# Reshaping a minibinder against BolA

The starting design is a 94-residue minibinder that lays two helices and a loop against the BolA protein from Saprolegniaceae.

Target sequence: MMLRRSGRVATLAAVRSFATTAEESMRASLLKALDATHVQVDDISGGCGSMYKIEVVSPAFEGKSRVAQHRLVNEVIKEEIGGMHGLTVKTWTPAQYKPAA

Starting design: GLSPRERLERIFRRFILRYLIERRGLSEEEAERVHEEVLEGRWPPEYPDAEDIFLLLEYIEEEAESPEERDELVRELEEMMEEIMEKYRRRLRQ

Predicted complex (target, then binder):
């Protein structure tokens, strides 16, 4: 019988326990809920958490009107929207998205 | 005819002024001032919060004369909001 050394999993859990910002929380939710290929969430209020710029690229937007695309984003972050003063949202399908060179 | 951007600007202004007068109780003169401040990159506390600005999407859906115009108006809203927010960001750095 071969001896097997057990892996250490606690290191991974410890890394995941540090504080998550509202930006990272919304980014993670949008990536997961919309199967997004790119999400950027920026607090543009100097760290006050009241003004956000959100960019989302997702295949879930294909075949949808722009109003429907914005509704999908708003539904994912509806709990957070209630605490925001200002928000700008931009949406793309993967085919439409052209990152800066 | 109006360009899509000019069309959006009129829709946005009408929505915002109505909101400020009816929901915040501002006079017409005060509502005009608050709206102009936002266009210049300031965000006074009387301005609608993000949750209430979401209602603007419903207003655009009602005002648009076709699905193509609706999508065009939302695209113009995206661009206009980005311009306003960039002005806001620049003022914070000053």
């Amino acid at each position: 019988m071969m001896l097997r050394r057990s892996g250490r999993v606690a290191t991974l859990a410890a890394v995941r326990s540090f504080a998550t910002t509202a930006e990272e929380s919304m980014r993670a939710s949008l990536l997961k809920a919309l199967d997004a290929t790119h999400v950027q969430v920026d607090d543009i209020s100097g760290g006050c958490g009241s003004m956000y710029k959100i960019e989302v690229v997702s295949p879930a937007f294909e075949g949808k009107s722009r109003v429907a695309q914005h509704r999908l984003v708003n539904e994912v972050i509806k709990e957070e929207i209630g605490g925001m003063h200002g928000l700008t949202v931009k949406t793309w399908t993967p085919a439409q998205y052209k990152p800066a060179a | 005819g109006l360009s899509p951007r000019e069309r959006l600007e009129r829709i946005f202004r009408r929505f915002i002024l109505r909101y400020l007068i009816e929901r915040r109780g501002l006079s017409e003169e005060e509502a005009e001032r608050v709206h102009e401040e936002v266009l210049e990159g300031r965000w006074p506390p009387e301005y609608p919060d993000a949750e209430d600005i979401f209602l603007l999407l419903e207003y655009i859906e009602e005002e648009a004369e076709s699905p193509e115009e609706r999508d065009e108006l939302v695209r113009e809203l995206e661009e206009m909001m980005e311009e306003i927010m960039e002005k806001y960001r620049r003022r914070l750095r000053q």

Binder helix 4 makes the longest contact, running from target Ser65, Arg66 and His70 across the strands bearing Lys90, Lys53 and Met51 to Ile44. Binder helix 3 lies along the target helix carrying Arg71 and Asn74, and the loop before it meets target His85. All structures and binding outcomes here are predictions, with no affinity measurements behind them.

Each variant is compared with the incumbent, the best design so far. Swaps always name binder residues.

## Helix 4 and the binder loop

Pro45Lys+Arg89Glu comes out far behind the starting design in the prediction. Pro45, in the loop, has no steady partner, while Arg89 on helix 4 rests against target Ile44. The variant cannot be placed reliably on the target, so neither swap can be singled out.

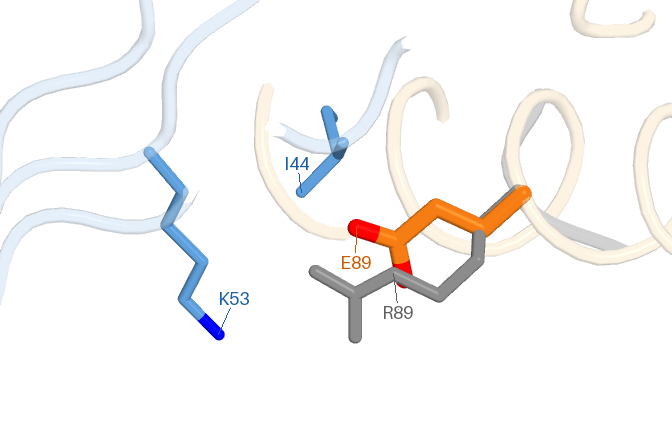
Arg89Glu is overlaid on the earlier pose, with the old side chain gray, the new one orange, and target Ile44 and Lys53 blue. These views use one predicted model apiece and draw its polar contacts as dashes; the description keeps to bonds found in a majority of the models.

Arg75Tyr increases predicted affinity and becomes the incumbent. Both side chains reach from helix 4 to lie against target Arg66, but tyrosine offers an aromatic face in place of a second positive charge, which plausibly suits that neighbor better. Elsewhere, the backbone of binder Pro44 gains a hydrogen bond to target His85 and binder Glu61 meets target Val67, while binder Leu57 eases off target His70.

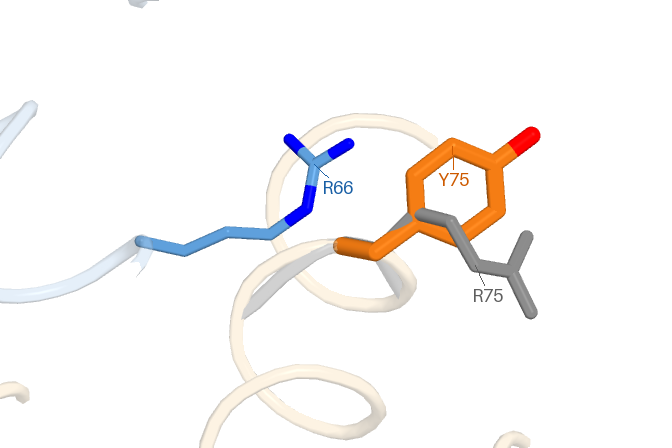
Arg75Tyr is shown beside target Arg66.

Tyr47Gln is predicted to destabilize the complex severely. The loop tyrosine only grazes target His85, and glutamine finds no steady partner. The new hydrogen bond from binder Pro44 also disappears, suggesting that the ring helps hold the loop in shape.

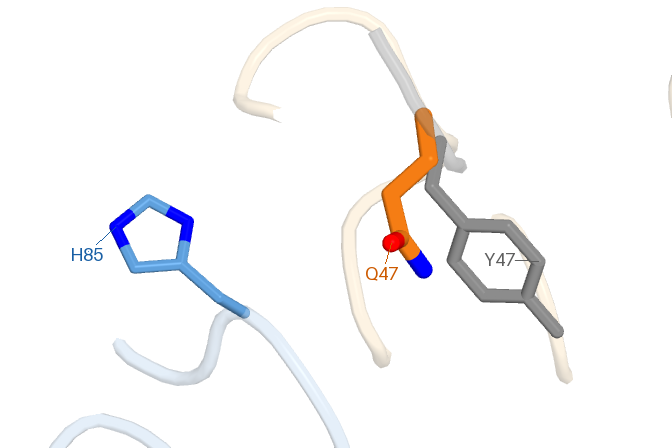
Tyr47Gln is shown near target His85.

## Helix 3 and its neighbors

With Phe54Leu+Asp71Arg, predicted affinity drops sharply. Phe54 on helix 3 covers target Asn74 and Ile81, while Asp71 on helix 4 sits against target Ser65 and hydrogen-bonds to the backbone of target Arg66. No dependable pose emerges. Arginine would probably forfeit that bond and repel target Arg66, though the swaps are not tested separately.

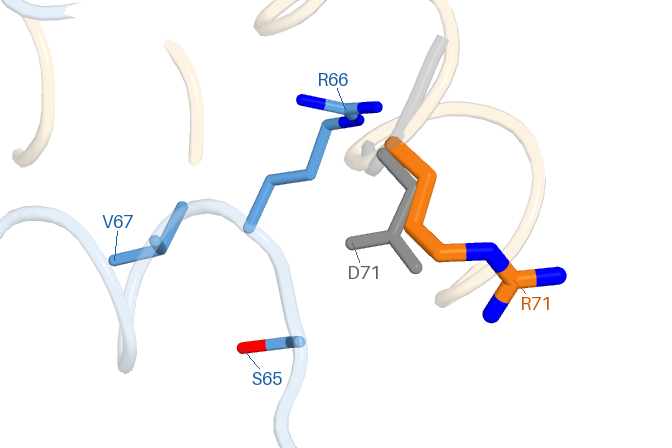
Asp71Arg is overlaid on the earlier pose beside target Ser65, Arg66 and Val67.

Glu61Phe+Tyr88Ser falls far behind in the prediction. The swaps remove the helix 3 carboxylate that pairs with target Arg71 and the helix 4 ring that rests on target Met51. Either loss could matter, but the variant's placement is too uncertain to reveal its contacts.

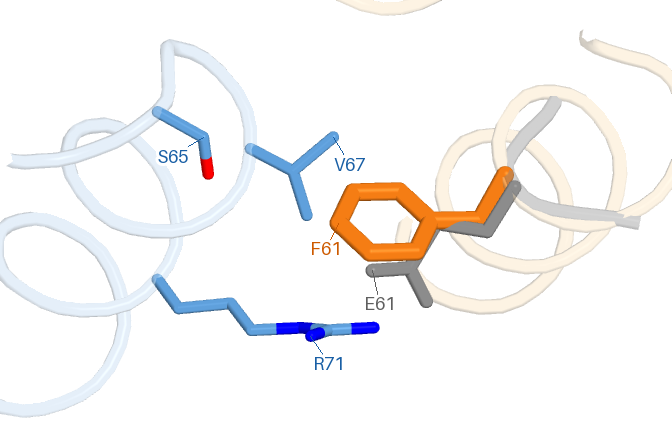
Glu61Phe is superimposed on the earlier pose near target Ser65, Val67 and Arg71.

Leu57Phe+Glu82Gln leaves predicted affinity about level and is not kept. On helix 3, Phe57 presses against target Val67 and His70, which leucine only brushes, although binder Val74 loses touch with that histidine. On helix 4, Gln82 still touches target Lys90 but gives up salt bridges to it and to target Lys53, while removing a negative charge near target Glu55. Gains and losses may cancel.

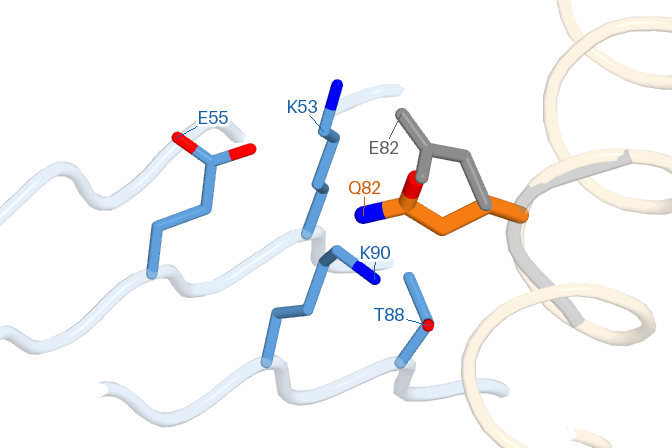
Glu82Gln is shown among target Lys53, Glu55, Thr88 and Lys90.

## Around the target's strands and His85

Trp43Ser+Pro45Leu greatly decreases predicted affinity. In the binder loop, Trp43 spreads over target Met51, His85 and Gly86, whereas Pro45 hardly reaches that histidine. Serine cannot cover the same surface as an indole ring, a likely cause, but the paired swaps and the lack of a reliable pose leave this open.

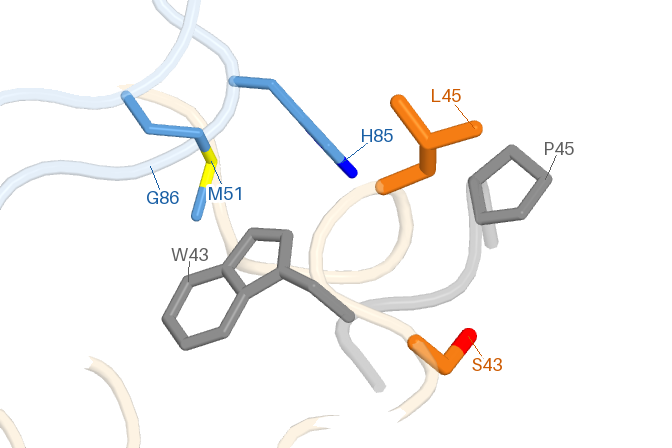
Trp43Ser+Pro45Leu is overlaid on the earlier pose with target Met51, His85 and Gly86.

Ile53Gln+Arg89Glu is predicted to stabilize the complex, and both swaps join the incumbent. Gln53 on helix 3 lightly touches target His85, Gly86 and Leu87, where isoleucine has no steady contact. Glu89 stays against target Ile44 and forms a salt bridge with target Lys53, as binder Glu82 loses its own bridge to that lysine. An acid seems well suited here, but the gain belongs to the pair.

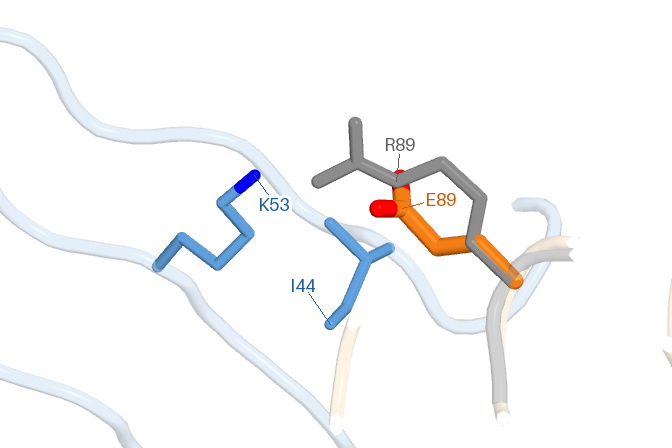
Arg89Glu is shown with target Ile44 and Lys53.

Pro45Lys+Phe54Ile comes out ahead in the prediction and is carried forward. Lys45 skims target His85 much as proline does. Ile54 only grazes target Asn74, giving up the ring's packing against target Asn74, Ile81 and Leu87, and binder Leu57 shifts from target Val67 to His70. These contacts do not readily explain the gain. The incumbent now contains Pro45Lys+Arg89Glu, the pair that fares so poorly in the starting design, so a swap's effect can depend on the surrounding sequence.

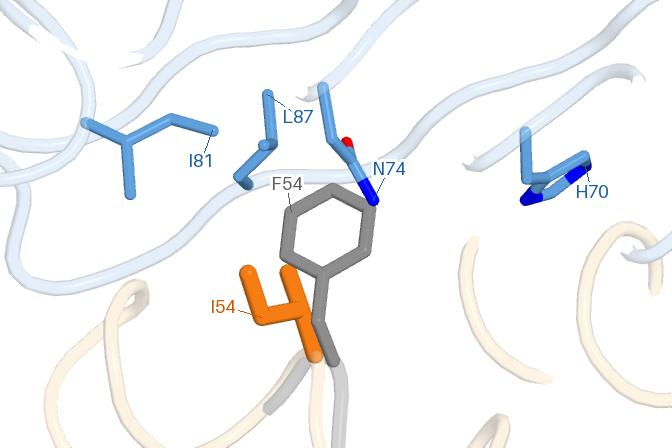
Phe54Ile is shown facing target His70, Asn74, Ile81 and Leu87.

## Along helix 4

Arg70Ser makes little difference to predicted affinity, and the incumbent stays. Near the start of helix 4, arginine leans on target Val67, which serine scarcely reaches. That contact appears dispensable.

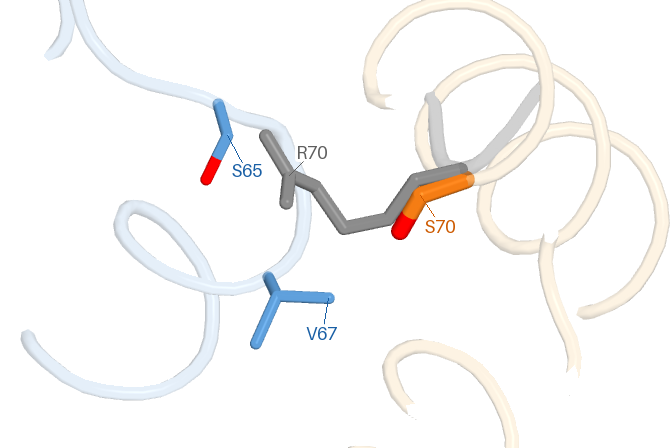
Arg70Ser is shown near target Ser65 and Val67.

Met81Tyr+Tyr88Trp comes out behind in the prediction. Both helix 4 positions keep their partners: target Thr88 for position 81, and target Ile44 and Met51 for position 88. The larger side chains reach nothing new and may fit less comfortably, though the contacts show no clear cause.

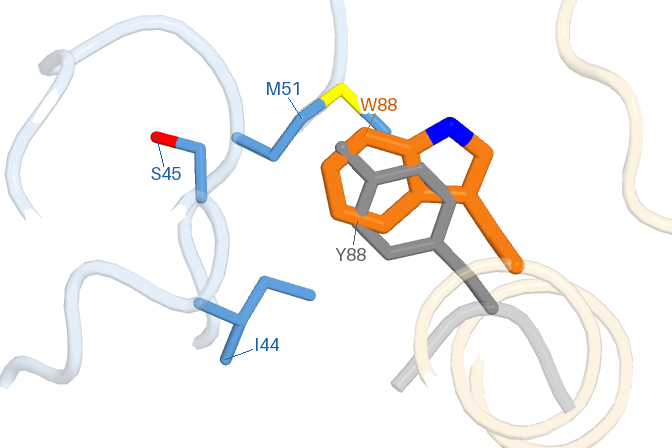
Tyr88Trp is shown against target Ile44, Ser45 and Met51.

Asp71Glu+Glu82Asp decreases predicted affinity steeply, despite preserving both charges. Glu71 retains the hydrogen bond to the backbone of target Arg66, and Asp82 pairs with target Lys53 as well as Lys90. Binder Val74 does lose target His70, so the altered side-chain lengths may shift the helix, but the contacts hardly account for so large a drop.

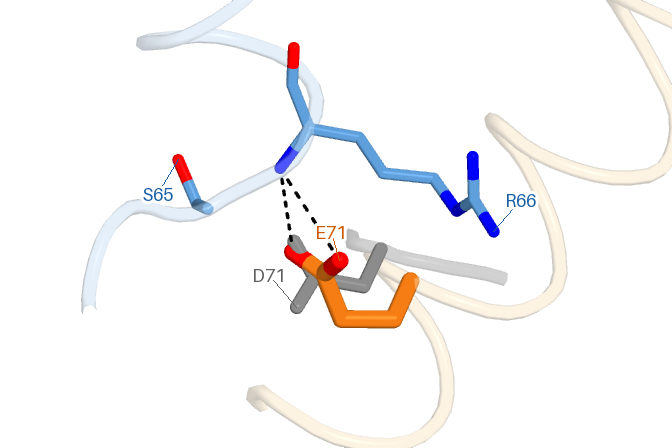
Asp71Glu is shown beside target Ser65 and Arg66.

Glu51Pro+Tyr88Phe roughly ties in the prediction and is not adopted. Pro51 settles against target Ile81, which glutamate only skims, and lies at the start of helix 3, where proline is often tolerated. Phe88 keeps the contacts with target Ile44 and Met51, suggesting that tyrosine's hydroxyl adds little.

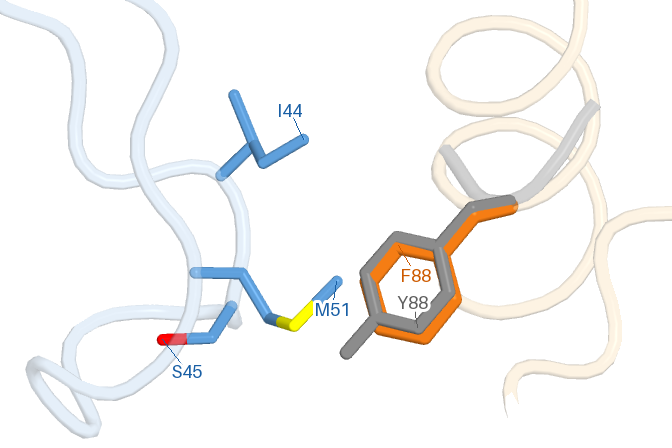
Tyr88Phe is shown with target Ile44, Ser45 and Met51.

## Target Arg66, His70 and the His85 loop

Asp49Ser+Asp71His is predicted to destabilize the complex strongly. In the loop, Ser49 loses aspartate's hydrogen bond to target His85. His71 still touches target Arg66 but no longer bonds to its backbone or meets target Ser65. Either missing hydrogen bond could contribute.

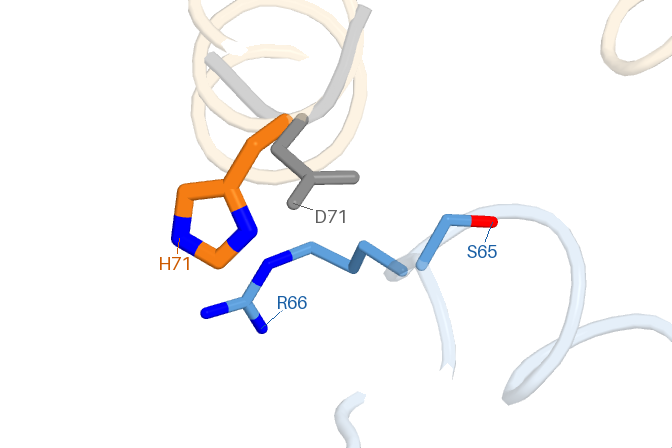
Asp71His is shown next to target Ser65 and Arg66.

Leu57Ala brings a large decrease in predicted affinity. Leucine reaches from helix 3 to target His70, whereas alanine touches target Val67 instead. Binder Val74 also loses its packing against target His70, as does binder Asp71 against target Arg66. Bulk at position 57 may therefore help seat both helices, consistent with the tolerated variant containing phenylalanine.

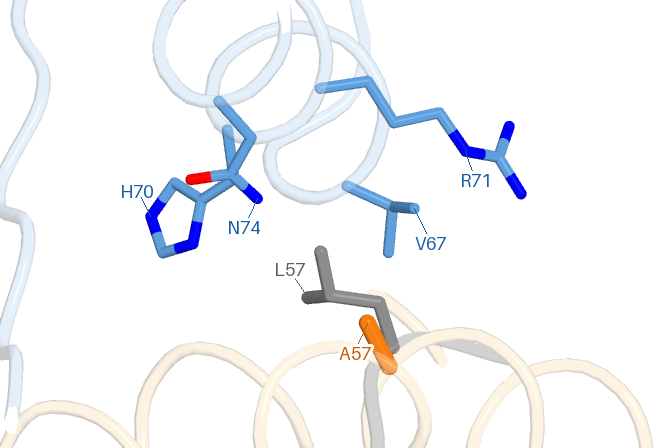
Leu57Ala is shown among target Val67, His70, Arg71 and Asn74.

Glu78Lys lands far behind in the prediction. From the middle of helix 4, glutamate forms a salt bridge with target Arg66 and a hydrogen bond to target His70. Lysine loses both and puts a positive charge beside that arginine, while binder Glu79 loses its bridge to target Lys90. A new hydrogen bond to target Thr91 apparently cannot offset the charge reversal.

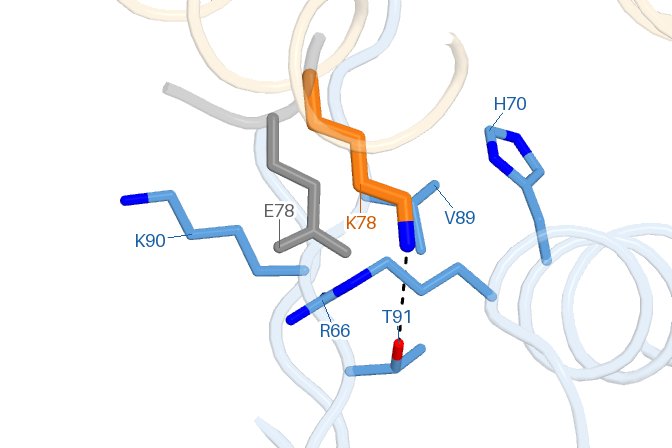
Glu78Lys is shown with target Arg66, His70, Lys90 and Thr91.

For Pro48Lys+Tyr75Asp, predicted affinity falls steeply. Asp75 gains a salt bridge with target Arg66 and Lys48 lies more fully against target His85, yet binder Asp49 loses its hydrogen bond to that histidine and binder Glu79 its bridge to target Lys90. Losing the aromatic face, or proline's stiffening of the loop, may outweigh the new contacts.

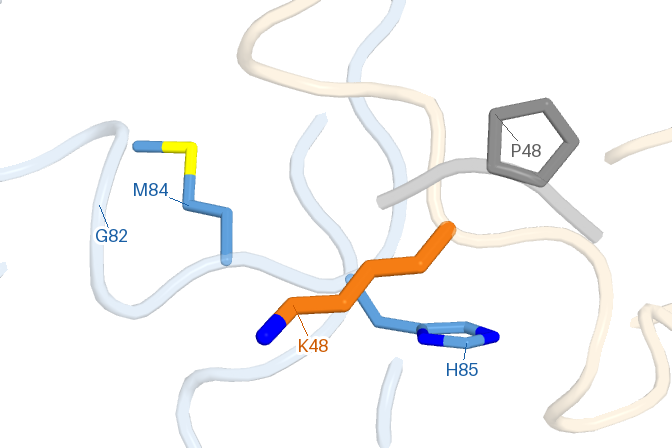
Pro48Lys is shown near target Gly82, Met84 and His85.

Asp71Phe+Val74Thr is predicted to destabilize the complex greatly. Phenylalanine cannot keep the hydrogen bond to the backbone of target Arg66, and the more polar Thr74 loses target His70. Farther away, binder Asp49 and Ala50 lose their hydrogen bonds to the target loop bearing Met84 and His85, suggesting a disturbance across the interface.

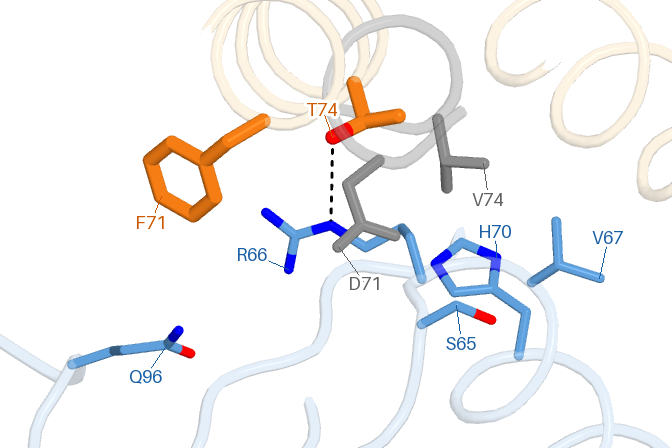
Asp71Phe+Val74Thr is shown with target Ser65, Arg66, Val67, His70 and Gln96.

## The whole interface

The best design carries Pro45Lys+Ile53Gln+Phe54Ile+Arg75Tyr+Arg89Glu. It comes out far ahead of the start in the prediction, with a confidently modelled interface.

Final design: GLSPRERLERIFRRFILRYLIERRGLSEEEAERVHEEVLEGRWPKEYPDAEDQILLLEYIEEEAESPEERDELVYELEEMMEEIMEKYERRLRQ

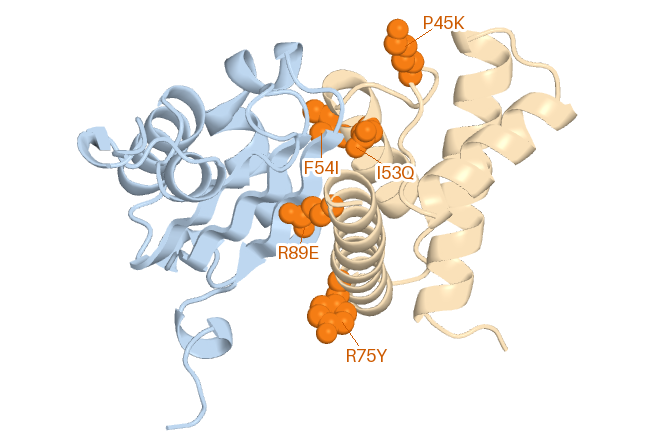
The final complex shows the target in pale blue and the binder in pale orange, with changed side chains as orange spheres.

Around target Arg66 and His70, the predictions favor a binder with glutamate at 78, tyrosine at 75 and a bulky hydrophobic residue at 57, each supported by a single swap. They also appear to favor binder Asp71 bonded to the target backbone: every variant replacing it falls far behind, though each carries a second swap.

Elsewhere, the favored design pairs binder Glu58 and Glu61 with target Arg71, and binder Glu79 and Glu82 with target Lys90. Binder Met85 and a tyrosine or phenylalanine at 88 cover target Ile44 and Met51. Binder Glu89 also rests on target Ile44, although its salt bridge does not persist in the final model. At target His85, the predictions favor keeping binder Trp43, Tyr47 and Asp49, along with the backbone hydrogen bonds of binder Pro44 and Ala50.

Binder positions 51 and 70 look more forgiving. The predictions argue against positive charge facing target Arg66, shrinking binder Leu57, enlarging positions 81 and 88 together, and stripping aromatic rings from the binder loop.